# A nanobody against an AraC/XylS-type helix-turn-helix protein

The binder covers a mostly helical surface of an HTH AraC/XylS-type domain-containing protein from Actinomycetes. Two stretches of the chain form this surface, mixing aromatic and aliphatic side chains with arginines, a histidine and short glycine-containing loops.

Target sequence: MSIARHRQTRPDTAETSGAAELSASETAAEQAARLLTEAPERDWRLRDLAALVHLSVSQLGRVFAQRFGMPPMRYLAHVRARRLAELLVETDLPIGVAMSRVGWHSRGHAARQFTAIVGVSPSNYRRTAVDRTICSETNTRSSASPGSPATRPGAP

Starting nanobody: QVQLVESGGGLVQAGDSLRVSCAGSGFAFDLMPMGWFRQAPGKEREFVASINIVDLTAYADSVRGRFTISRDNAESMMYLQMNSLKPEDTAVYYCAAANRIPGGELGEEDYDYWGQGTQVTVSS

Modelled complex:
């Protein structure tokens, strides 16, 4: 595809200039979040992300948390969890394959991260999502949550 | 920085419905668990409802079946639809957001960001 047609090719090392041109005045924190959101499957390291947005690791951490309310690597874990949740509902992929698609290559680690963020295991999420869909269609209410024990953090 | 602004409170009669709203900015709205808490005069703030990043919800027993939490990530809004209101529901209602990975019970202490509250008064 023509570089000039999709995203202005940076004629040189104008990634900072290009980001501002393409997204209006994007901050470094916003650029970092966009990178994590667009390519969560990439093996991100905090130092690599910081380098891409031309900040030190400590500078990135501060401005990112100020803008997004959480550190960059936690942000990434949440993006991965949400994308995995979408894949588990929208596809029949084996759970391990879906985990790999979002950048989690250790199944045990992925399951622990997903469960910590979502409150239920990946397999239980897939199963209960089907139940929620059936309930919504029957009740005509999309928010007919079962008040599930699986969301235990808010139960008491 | 993170800001949460509640609106929609007011005075209603017992049995009425009311929807309160929470506008969020300065954070990754769709990636943080959120909730509603309330505080009646002279009482401790108590949990009302929560919604996580995949829209799993939980409710306090006192409101289950009457209140519905929801959110619209595209508009960065969270809502609490309150039906069949009782005088006991009179309180300041607060929205809150957590910057923690939930690994167990999510109590009031797990929420890092809070709005200023909106008053709901239910008369007999």
């Amino acid at each position: 595809m023509s570089i000039a047609r999709h995203r202005q090719t940076r004629p040189d090392t104008a990634e900072t200039s290009g980001a501002a041109e393409l997204s209006a005045s994007e901050t470094a924190a916003e650029q970092a979040a966009r990178l994590l959101t667009e390519a969560p499957e990439r093996d991100w390291r905090l130092r690599d992300l910081a380098a891409l947005v031309h900040l030190s690791v400590s500078q990135l951490g501060r401005v990112f948390a100020q803008r997004f309310g959480m550190p960059p690597m936690r942000y990434l874990a949440h993006v991965r969890a949400r994308r995995l949740a979408e894949l588990l509902v929208e596809t029949d992929l084996p759970i391990g394959v879906a985990m790999s698609r979002v950048g989690w290559h250790s199944r045990g680690h992925a399951a622990r991260q997903f469960t910590a963020i979502v409150g239920v295991s990946p397999s239980n999420y897939r199963r209960t999502a089907v139940d929620r869909t059936i309930c919504s269609e029957t009740n005509t209410r999309s928010s007919a949550s079962p008040g599930s024990p699986a969301t235990r953090p808010g139960a008491p | 920085q993170v800001q949460l602004v509640e609106s929609g409170g007011g005075l209603v009669q017992a049995g009425d419905s009311l929807r309160v709203s929470c506008a969020g900015s300065g954070f990754a709205f769709d990636l943080m668990p959120m909730g509603w808490f309330r505080q009646a005069p002279g009482k401790e703030r108590e949990f009302v409802a929560s919604i996580n990043i995949v829209d799993l919800t939980a409710y306090a027993d006192s409101v289950r079946g009457r209140f519905t939490i929801s959110r619209d990530n595209a508009e960065s809004m969270m809502y609490l639809q309150m039906n069949s209101l009782k005088p006991e529901d009179t309180a300041v209602y607060y929205c809150a957001a957590a910057n923690r990975i939930p690994g167990g019970e999510l109590g009031e202490e797990d929420y890092d960001y809070w709005g200023q509250g909106t008053q709901v008064t239910v008369s007999s």

All structures and outcomes here are computed predictions, and none has been checked by experiment. Residues are numbered sequentially along each chain, not by an antibody scheme.

At the start, the binder's CDR1 lies against target Met70, Tyr75, His78, Val79 and Arg82. CDR2 reaches target His78, Arg82, Ile117, Val118 and Tyr125, while CDR3 meets Gly69, Arg74, His78, Ala116 and Ile117. Each mutant is made from the best design so far and compared with it.

## Ile53Phe

Ile53Phe in CDR2 ranks lower than the starting design and is not kept. The isoleucine rests against target His78 and Ile117, with its backbone hydrogen-bonded to Arg82. The mutant cannot be placed reliably on the target, so a poor fit of the larger ring is only a possible explanation.

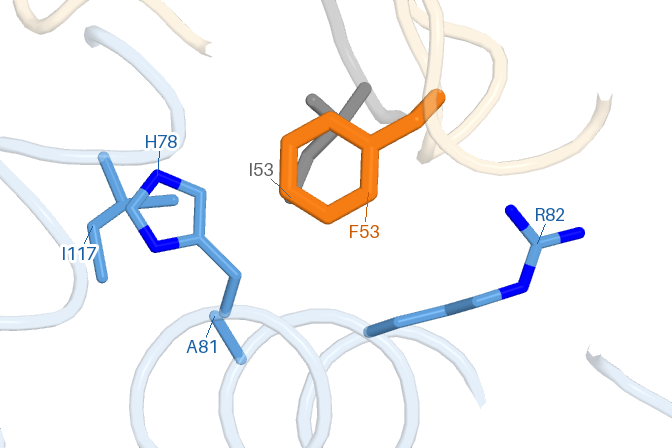
Ile53Phe near target His78, Arg82 and Ile117, with the old side chain gray, the new one orange and target residues blue. Here and below, any dashes link polar atoms that lie close in one sampled model; the text goes by what most predictions agree on, which may be fewer bonds.

## Ile101Thr

Ile101Thr in CDR3 is computed to be favorable and is carried forward. Isoleucine contacts target Arg74, His78, Ala116 and Ile117. In a shifted pose, threonine keeps the Ile117 contact and hydrogen-bonds to His78. A smaller side chain with a hydroxyl may suit this partly polar patch better than pure hydrocarbon.

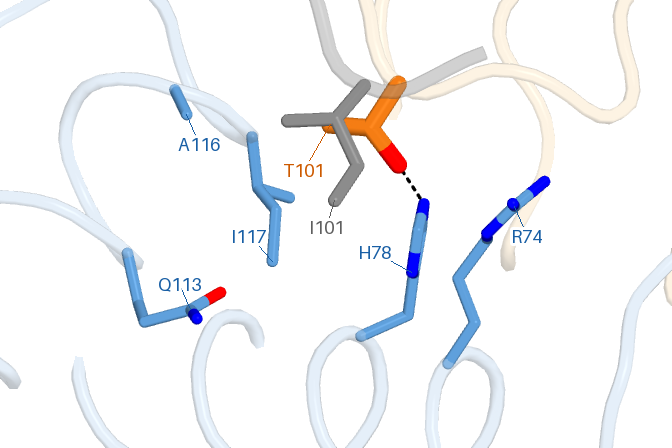
Ile101Thr with target Arg74, His78, Ala116 and Ile117.

## Met32Phe/Arg100Phe

Met32Phe/Arg100Phe ranks far higher and becomes the best design so far. In CDR1, Met32 only grazes target Phe68, Gly69 and Met70, whereas Phe32 settles against Gly69 and Met70. In CDR3, Arg100 hardly reaches target Arg74, whereas Phe100 lies against Arg74, His78 and Ile117. The pose shifts. The rings plausibly fill the interface better, and removing a positive charge near Arg74 may help, but the two contributions cannot be separated.

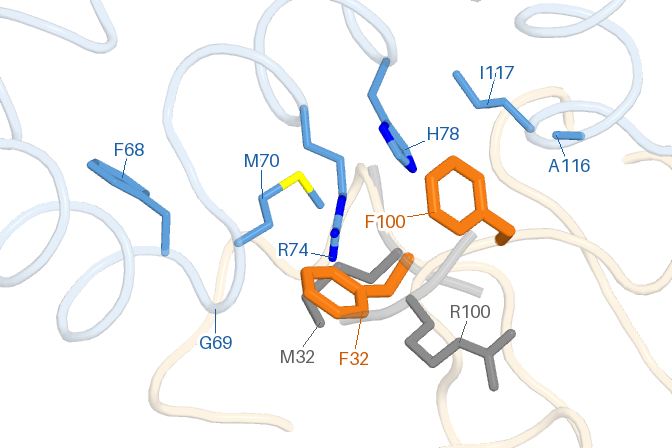
Met32Phe/Arg100Phe with target Gly69, Met70, Arg74, His78 and Ile117.

## Asn52Met/Val54Leu

The CDR2 pair Asn52Met/Val54Leu is predicted to be very damaging and is dropped. Asn52 hydrogen-bonds to the backbone of target Val118, which methionine merely brushes. Leu54 keeps valine's contacts with target Val118 and Tyr125 and adds Arg82. As the pose moves, binder Leu56 leaves Tyr125, and two CDR3 hydrogen bonds disappear: from the Asn99 backbone to target His78, and from Thr101 to the target Ile117 backbone. Added hydrophobic contact apparently does not repay these losses.

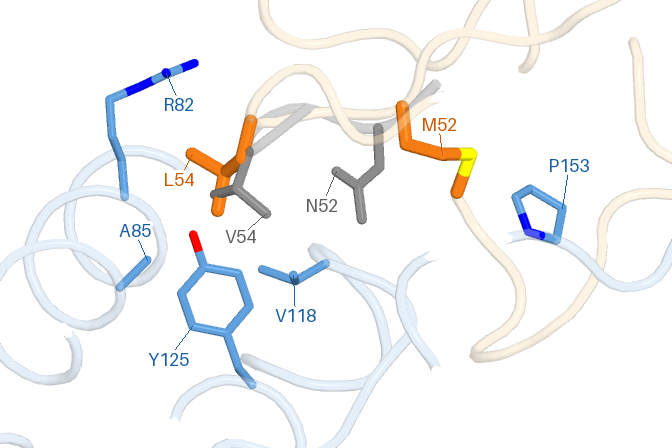
Asn52Met/Val54Leu with target Arg82, Val118 and Tyr125.

## Ala28Pro/Phe100Leu

By the model, Ala28Pro/Phe100Leu is much less likely to bind, and it is set aside. In CDR1, Pro28 still touches target Phe68 and Tyr75 but loses alanine's backbone hydrogen bond with Phe68, consistent with proline's lack of an amide hydrogen. Leu100 keeps target His78 while trading Arg74 and Ile117 for Met70.

The shifted binder gains a Gly26 backbone bond to target Arg67 and a Leu31 contact with Val79. However, Phe32 leaves Gly69, and the Asn99 and Thr101 bonds to His78 and Ile117 break. Either substitution could be responsible.

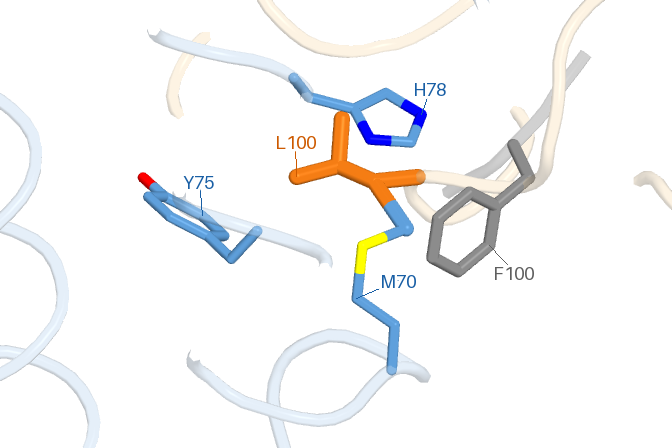
Phe100Leu with target Met70, Tyr75 and His78, the old binder laid onto the new pose.

## Leu56Phe

Leu56Phe in CDR2 ranks far lower, so leucine stays. Both side chains contact target Tyr125, but the pose changes and binder Ile53 loses touch with target His78. The ring may be awkward to accommodate, though these modest contact changes do not explain so large a drop.

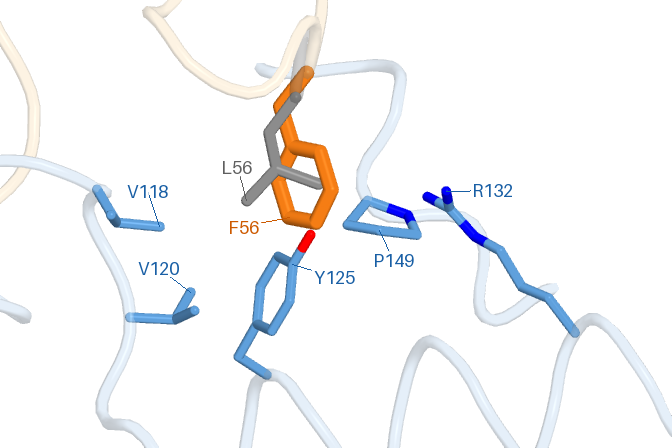
Leu56Phe with target Val118, Val120 and Tyr125.

## Phe100Arg/Thr101Ile

Phe100Arg/Thr101Ile, which restores the starting CDR3, is computed to be unfavorable and is not kept. Arg100 only skims target Arg74, giving up the ring's packing. In the best design so far, Thr101 hydrogen-bonds to the backbones of target Ala116 and Ile117 and lies against Val118 and Gly119; isoleucine makes only glancing contact with Ala116 and Ile117. The pose shifts and binder Asn99 loses its His78 bond. This supports Phe100 and Thr101 as a pair.

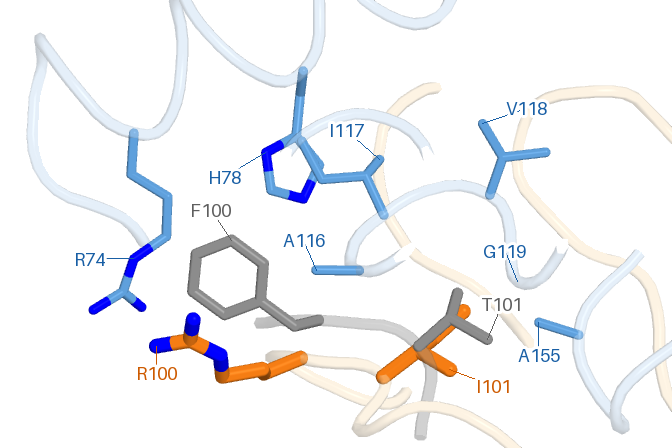
Phe100Arg/Thr101Ile with target Arg74, His78, Ala116, Ile117 and Val118.

## Leu56Ile/Tyr113Val

Leu56Ile/Tyr113Val is predicted to be severely damaging and is discarded. Ile56 still meets target Tyr125. At the end of CDR3, Tyr113 lightly touches target Gly69, while valine finds no lasting partner. The binder moves and loses the Asn99 bond to His78 and the Thr101 bond to Ile117, which suggests an indirect effect on how CDR3 is seated.

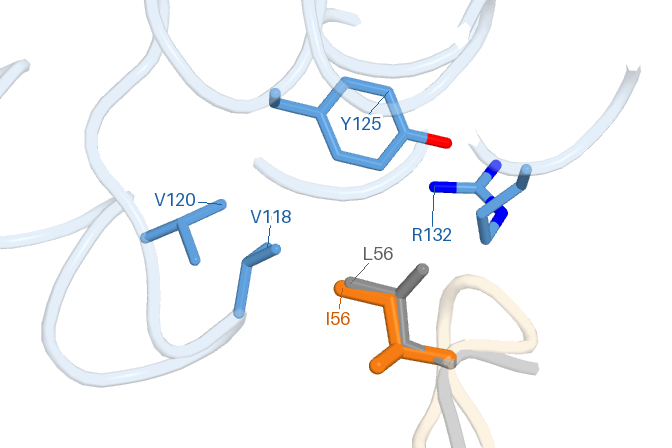
Leu56Ile with target Val118, Val120 and Tyr125.

## Ile53Phe alongside Phe32, Phe100 and Thr101

In this newer background, Ile53Phe ranks far lower and is again left out. Isoleucine contacts target His78 and Ile117. Phenylalanine reaches Ala81, Arg82, Ile117 and Val118 and makes a backbone hydrogen bond to Arg82, but it leaves His78, which also loses its bond from binder Asn99. Touching more residues seems to be no benefit when neighboring interactions are disturbed.

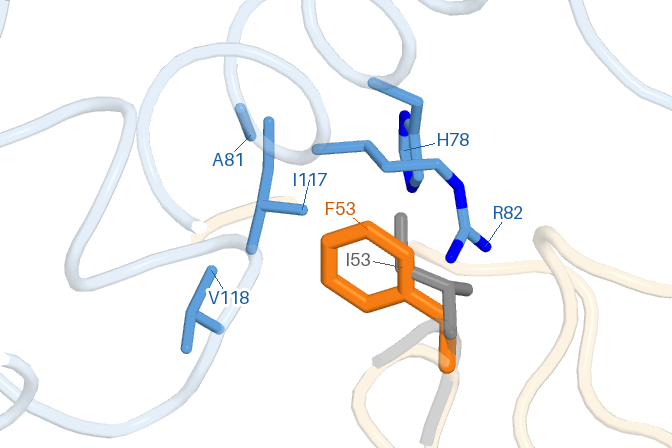
Ile53Phe with target His78, Ala81, Arg82, Ile117 and Val118.

## Phe32Tyr/Asn52Leu

The model makes Phe32Tyr/Asn52Leu far less likely to bind, and neither substitution is kept. Tyrosine adds a hydroxyl to the ring that sits against target Gly69 and Met70, and leucine's side chain cannot reproduce the Asn52 hydrogen bond to target Val118. No dependable binding arrangement emerges, so the cause remains open.

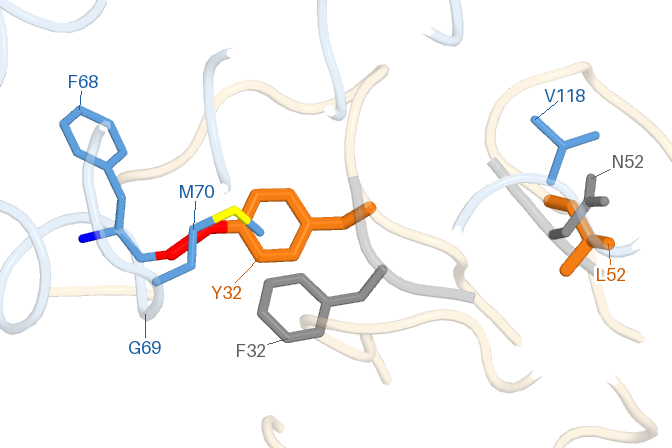
Phe32Tyr/Asn52Leu with target Phe68, Gly69, Met70 and Val118.

## Leu31Ala/Leu56Met

Leu31Ala/Leu56Met is computed to be highly unfavorable and is dropped. Leu31 in CDR1 spans target Tyr75 and His78. Alanine keeps His78 and gains a backbone hydrogen bond to it, but no longer reaches Tyr75. Met56 preserves the target Tyr125 contact. In the altered pose, the Asn99 bond to His78 and the Thr101 bond to Ile117 are gone. Reduced packing and a displaced CDR3 may both contribute.

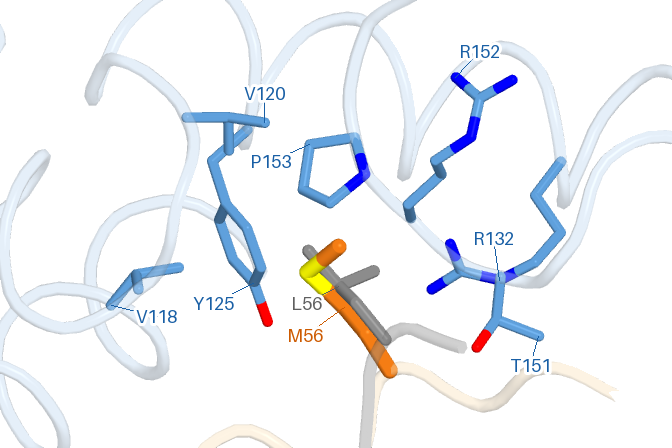
Leu56Met with target Val118, Val120 and Tyr125.

## Phe27Ser

Phe27Ser in CDR1 ranks far lower, and phenylalanine stays. The ring has only faint contact with target Arg67, Phe68 and Gly69, and serine still brushes the first two. Yet the pose shifts and neighboring Ala28 loses its backbone bond with Phe68. Phe27 may therefore matter mainly by supporting the shape of its loop.

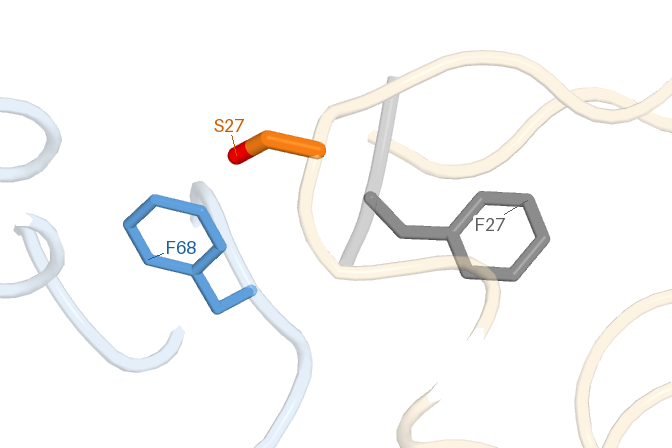
Phe27Ser with target Phe68, the old binder laid onto the new pose.

## Gly26Pro/Asn99Asp

Gly26Pro/Asn99Asp is predicted to be strongly damaging and is set aside. Gly26 in CDR1 sits at the fringe of target Gln66, Arg67 and Gly69, while the Asn99 backbone bonds to His78. Proline restricts a flexible backbone and aspartate introduces a charge, but the mutant's placement is too uncertain to show which matters.

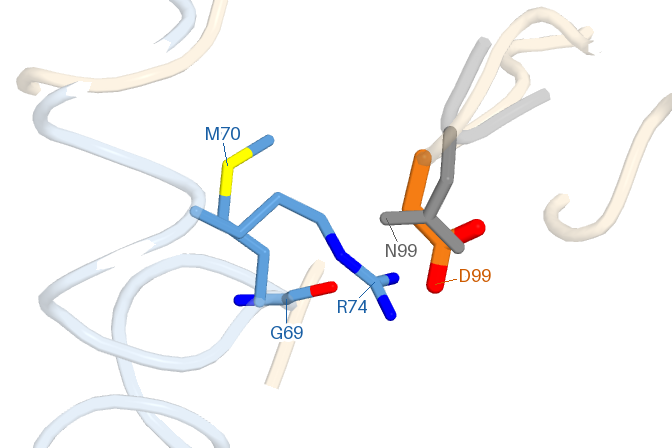
Asn99Asp with target Gly69, Met70 and Arg74.

## Ile53Gln

With Ile53Gln, the nanobody is much less likely to bind, by the model, so isoleucine remains. A flexible polar side chain replaces the compact hydrocarbon against target His78 and Ile117, and no trustworthy complex results. Together with the phenylalanine mutants, this suggests that both shape and hydrophobicity count here.

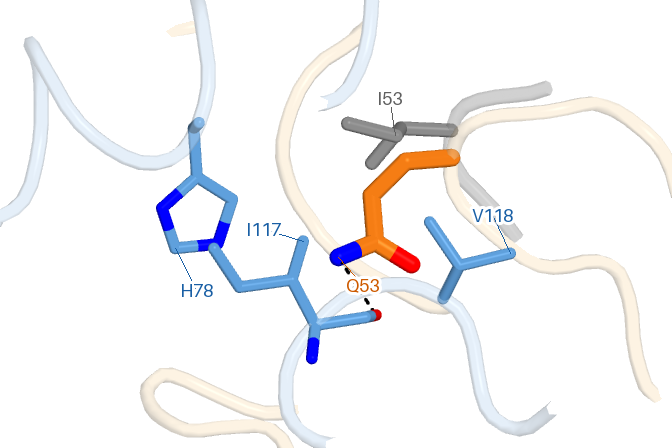
Ile53Gln with target His78, Ile117 and Val118.

## Val54His/Leu56Phe

Val54His/Leu56Phe is computed to be very unfavorable and is discarded. Val54 contacts target Val118 and shares Tyr125 with Leu56. With rings at both positions, the binder's location is unresolved. Leu56Phe already ranks far lower alone, so histidine's own effect is unknown.

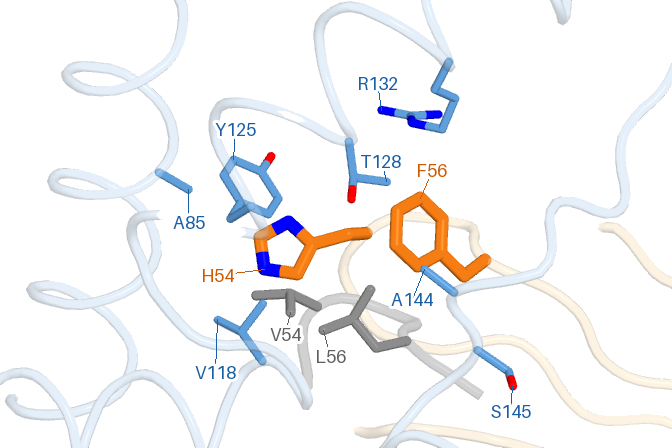
Val54His/Leu56Phe with target Ala85, Val118 and Tyr125.

## Pro33Ala/Asn99Gln

Pro33Ala/Asn99Gln is predicted to be highly advantageous and becomes the best design so far. Gln99 retains the backbone bond to target His78, adds a hydrogen bond to Arg74 and lies against Met70, plausibly thanks to its extra methylene. Neither proline nor alanine at CDR1 position 33 has a persistent target contact, though the substitution could alter the loop's flexibility. The pose shifts and binder Ile53 leaves His78. The new contacts involve glutamine, but no mutant isolates its contribution.

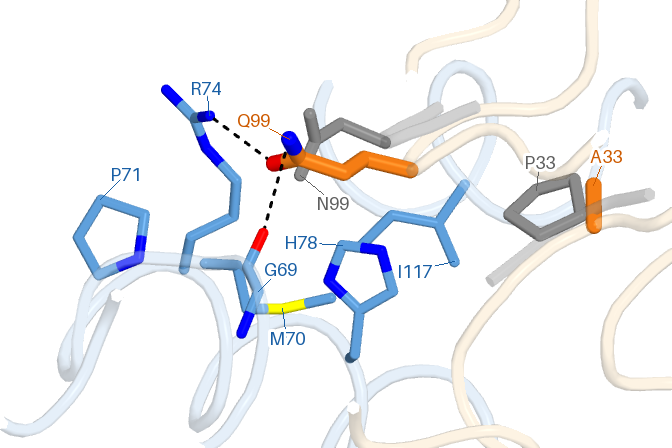
Pro33Ala/Asn99Gln with target Met70, Arg74 and His78.

## Ala28Val/Tyr59Ile

Ala28Val/Tyr59Ile ranks far lower and is not kept. Val28 touches target Tyr75 as well as Phe68 but loses the backbone bond with Phe68, as proline did. Position 59 in CDR2 has no stable target contact with either side chain. The binder shifts, taking Thr101 off target Val118. The missing bond is a plausible cause, although an indirect effect of Tyr59Ile is also possible.

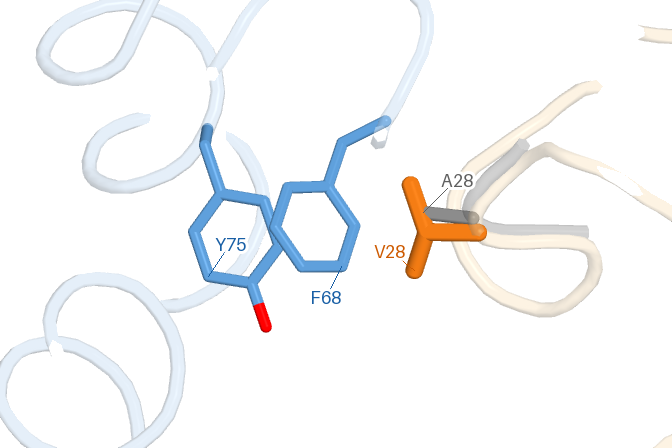
Ala28Val with target Phe68 and Tyr75.

## Phe27Ala

Phe27Ala is computed to be strongly unfavorable and is dropped. Locally, only a faint contact with target Gly69 disappears. The pose changes, however: binder Gln1 gains a backbone bond with target Gln66, while Phe100 leaves His78 and Thr101 leaves Val118 and Gly119. As with serine, removing the ring seems to unseat other parts of the interface.

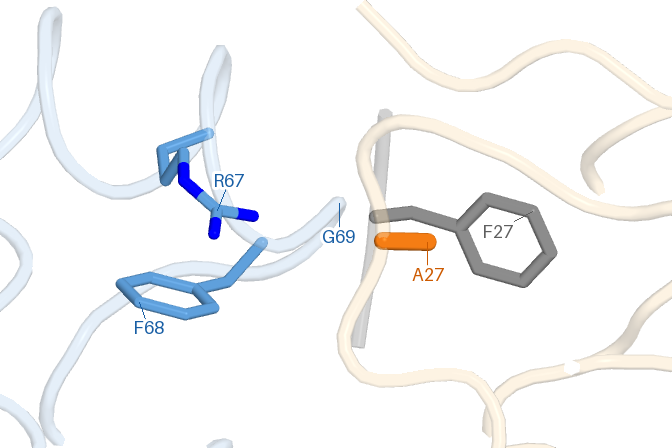
Phe27Ala with target Arg67, Phe68 and Gly69.

## Met32Phe/Pro33Ala/Asn99Gln/Arg100Phe/Ile101Thr

The best design overall carries these five substitutions. It ranks far higher than the start, and its interface is predicted with confidence.

Final sequence: QVQLVESGGGLVQAGDSLRVSCAGSGFAFDLFAMGWFRQAPGKEREFVASINIVDLTAYADSVRGRFTISRDNAESMMYLQMNSLKPEDTAVYYCAAAQFTPGGELGEEDYDYWGQGTQVTVSS

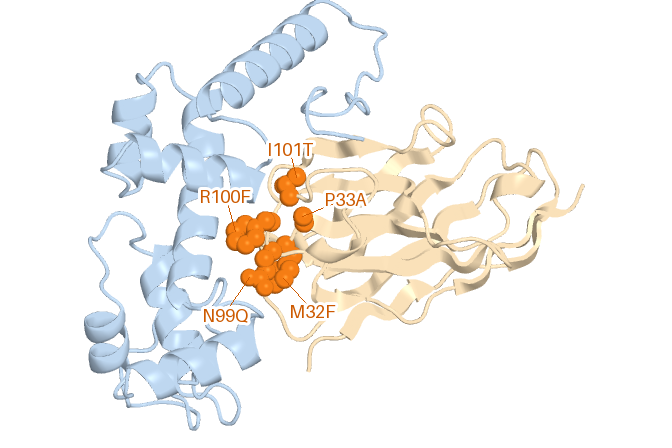
The whole final complex, with the target pale blue, the binder pale orange and side chains that differ from the start as orange spheres.

## What this target wants from a binder

The predictions favor a CDR3 with an aromatic ring between two neutral polar residues. Gln99 reaches target Met70, Arg74 and His78. Phe100 covers Arg74, His78, Ala116 and Ile117, and the small Thr101 hydrogen-bonds to the target backbone at Ala116 and Ile117.

In CDR1, the favored design has a small Ala28 bonded to the target Phe68 backbone, Leu31 against Tyr75 and His78, and Phe32 against Gly69 and Met70. Asp30, never varied, forms a salt bridge with target Arg82. In CDR2, Asn52 bonds to the target Val118 backbone, while aliphatic Ile53, Val54 and Leu56 cover Ile117, Val118 and Tyr125.

Single substitutions argue against phenylalanine at binder positions 53 and 56, glutamine at 53, and small residues at 27, even though Phe27 scarcely meets the target. Paired substitutions suggest, less certainly, avoiding hydrophobic replacements for Asn52 and proline or valine at 28. Overall, the predictions favor added packing where it leaves the hydrogen bonds to the target's backbone and His78 in place.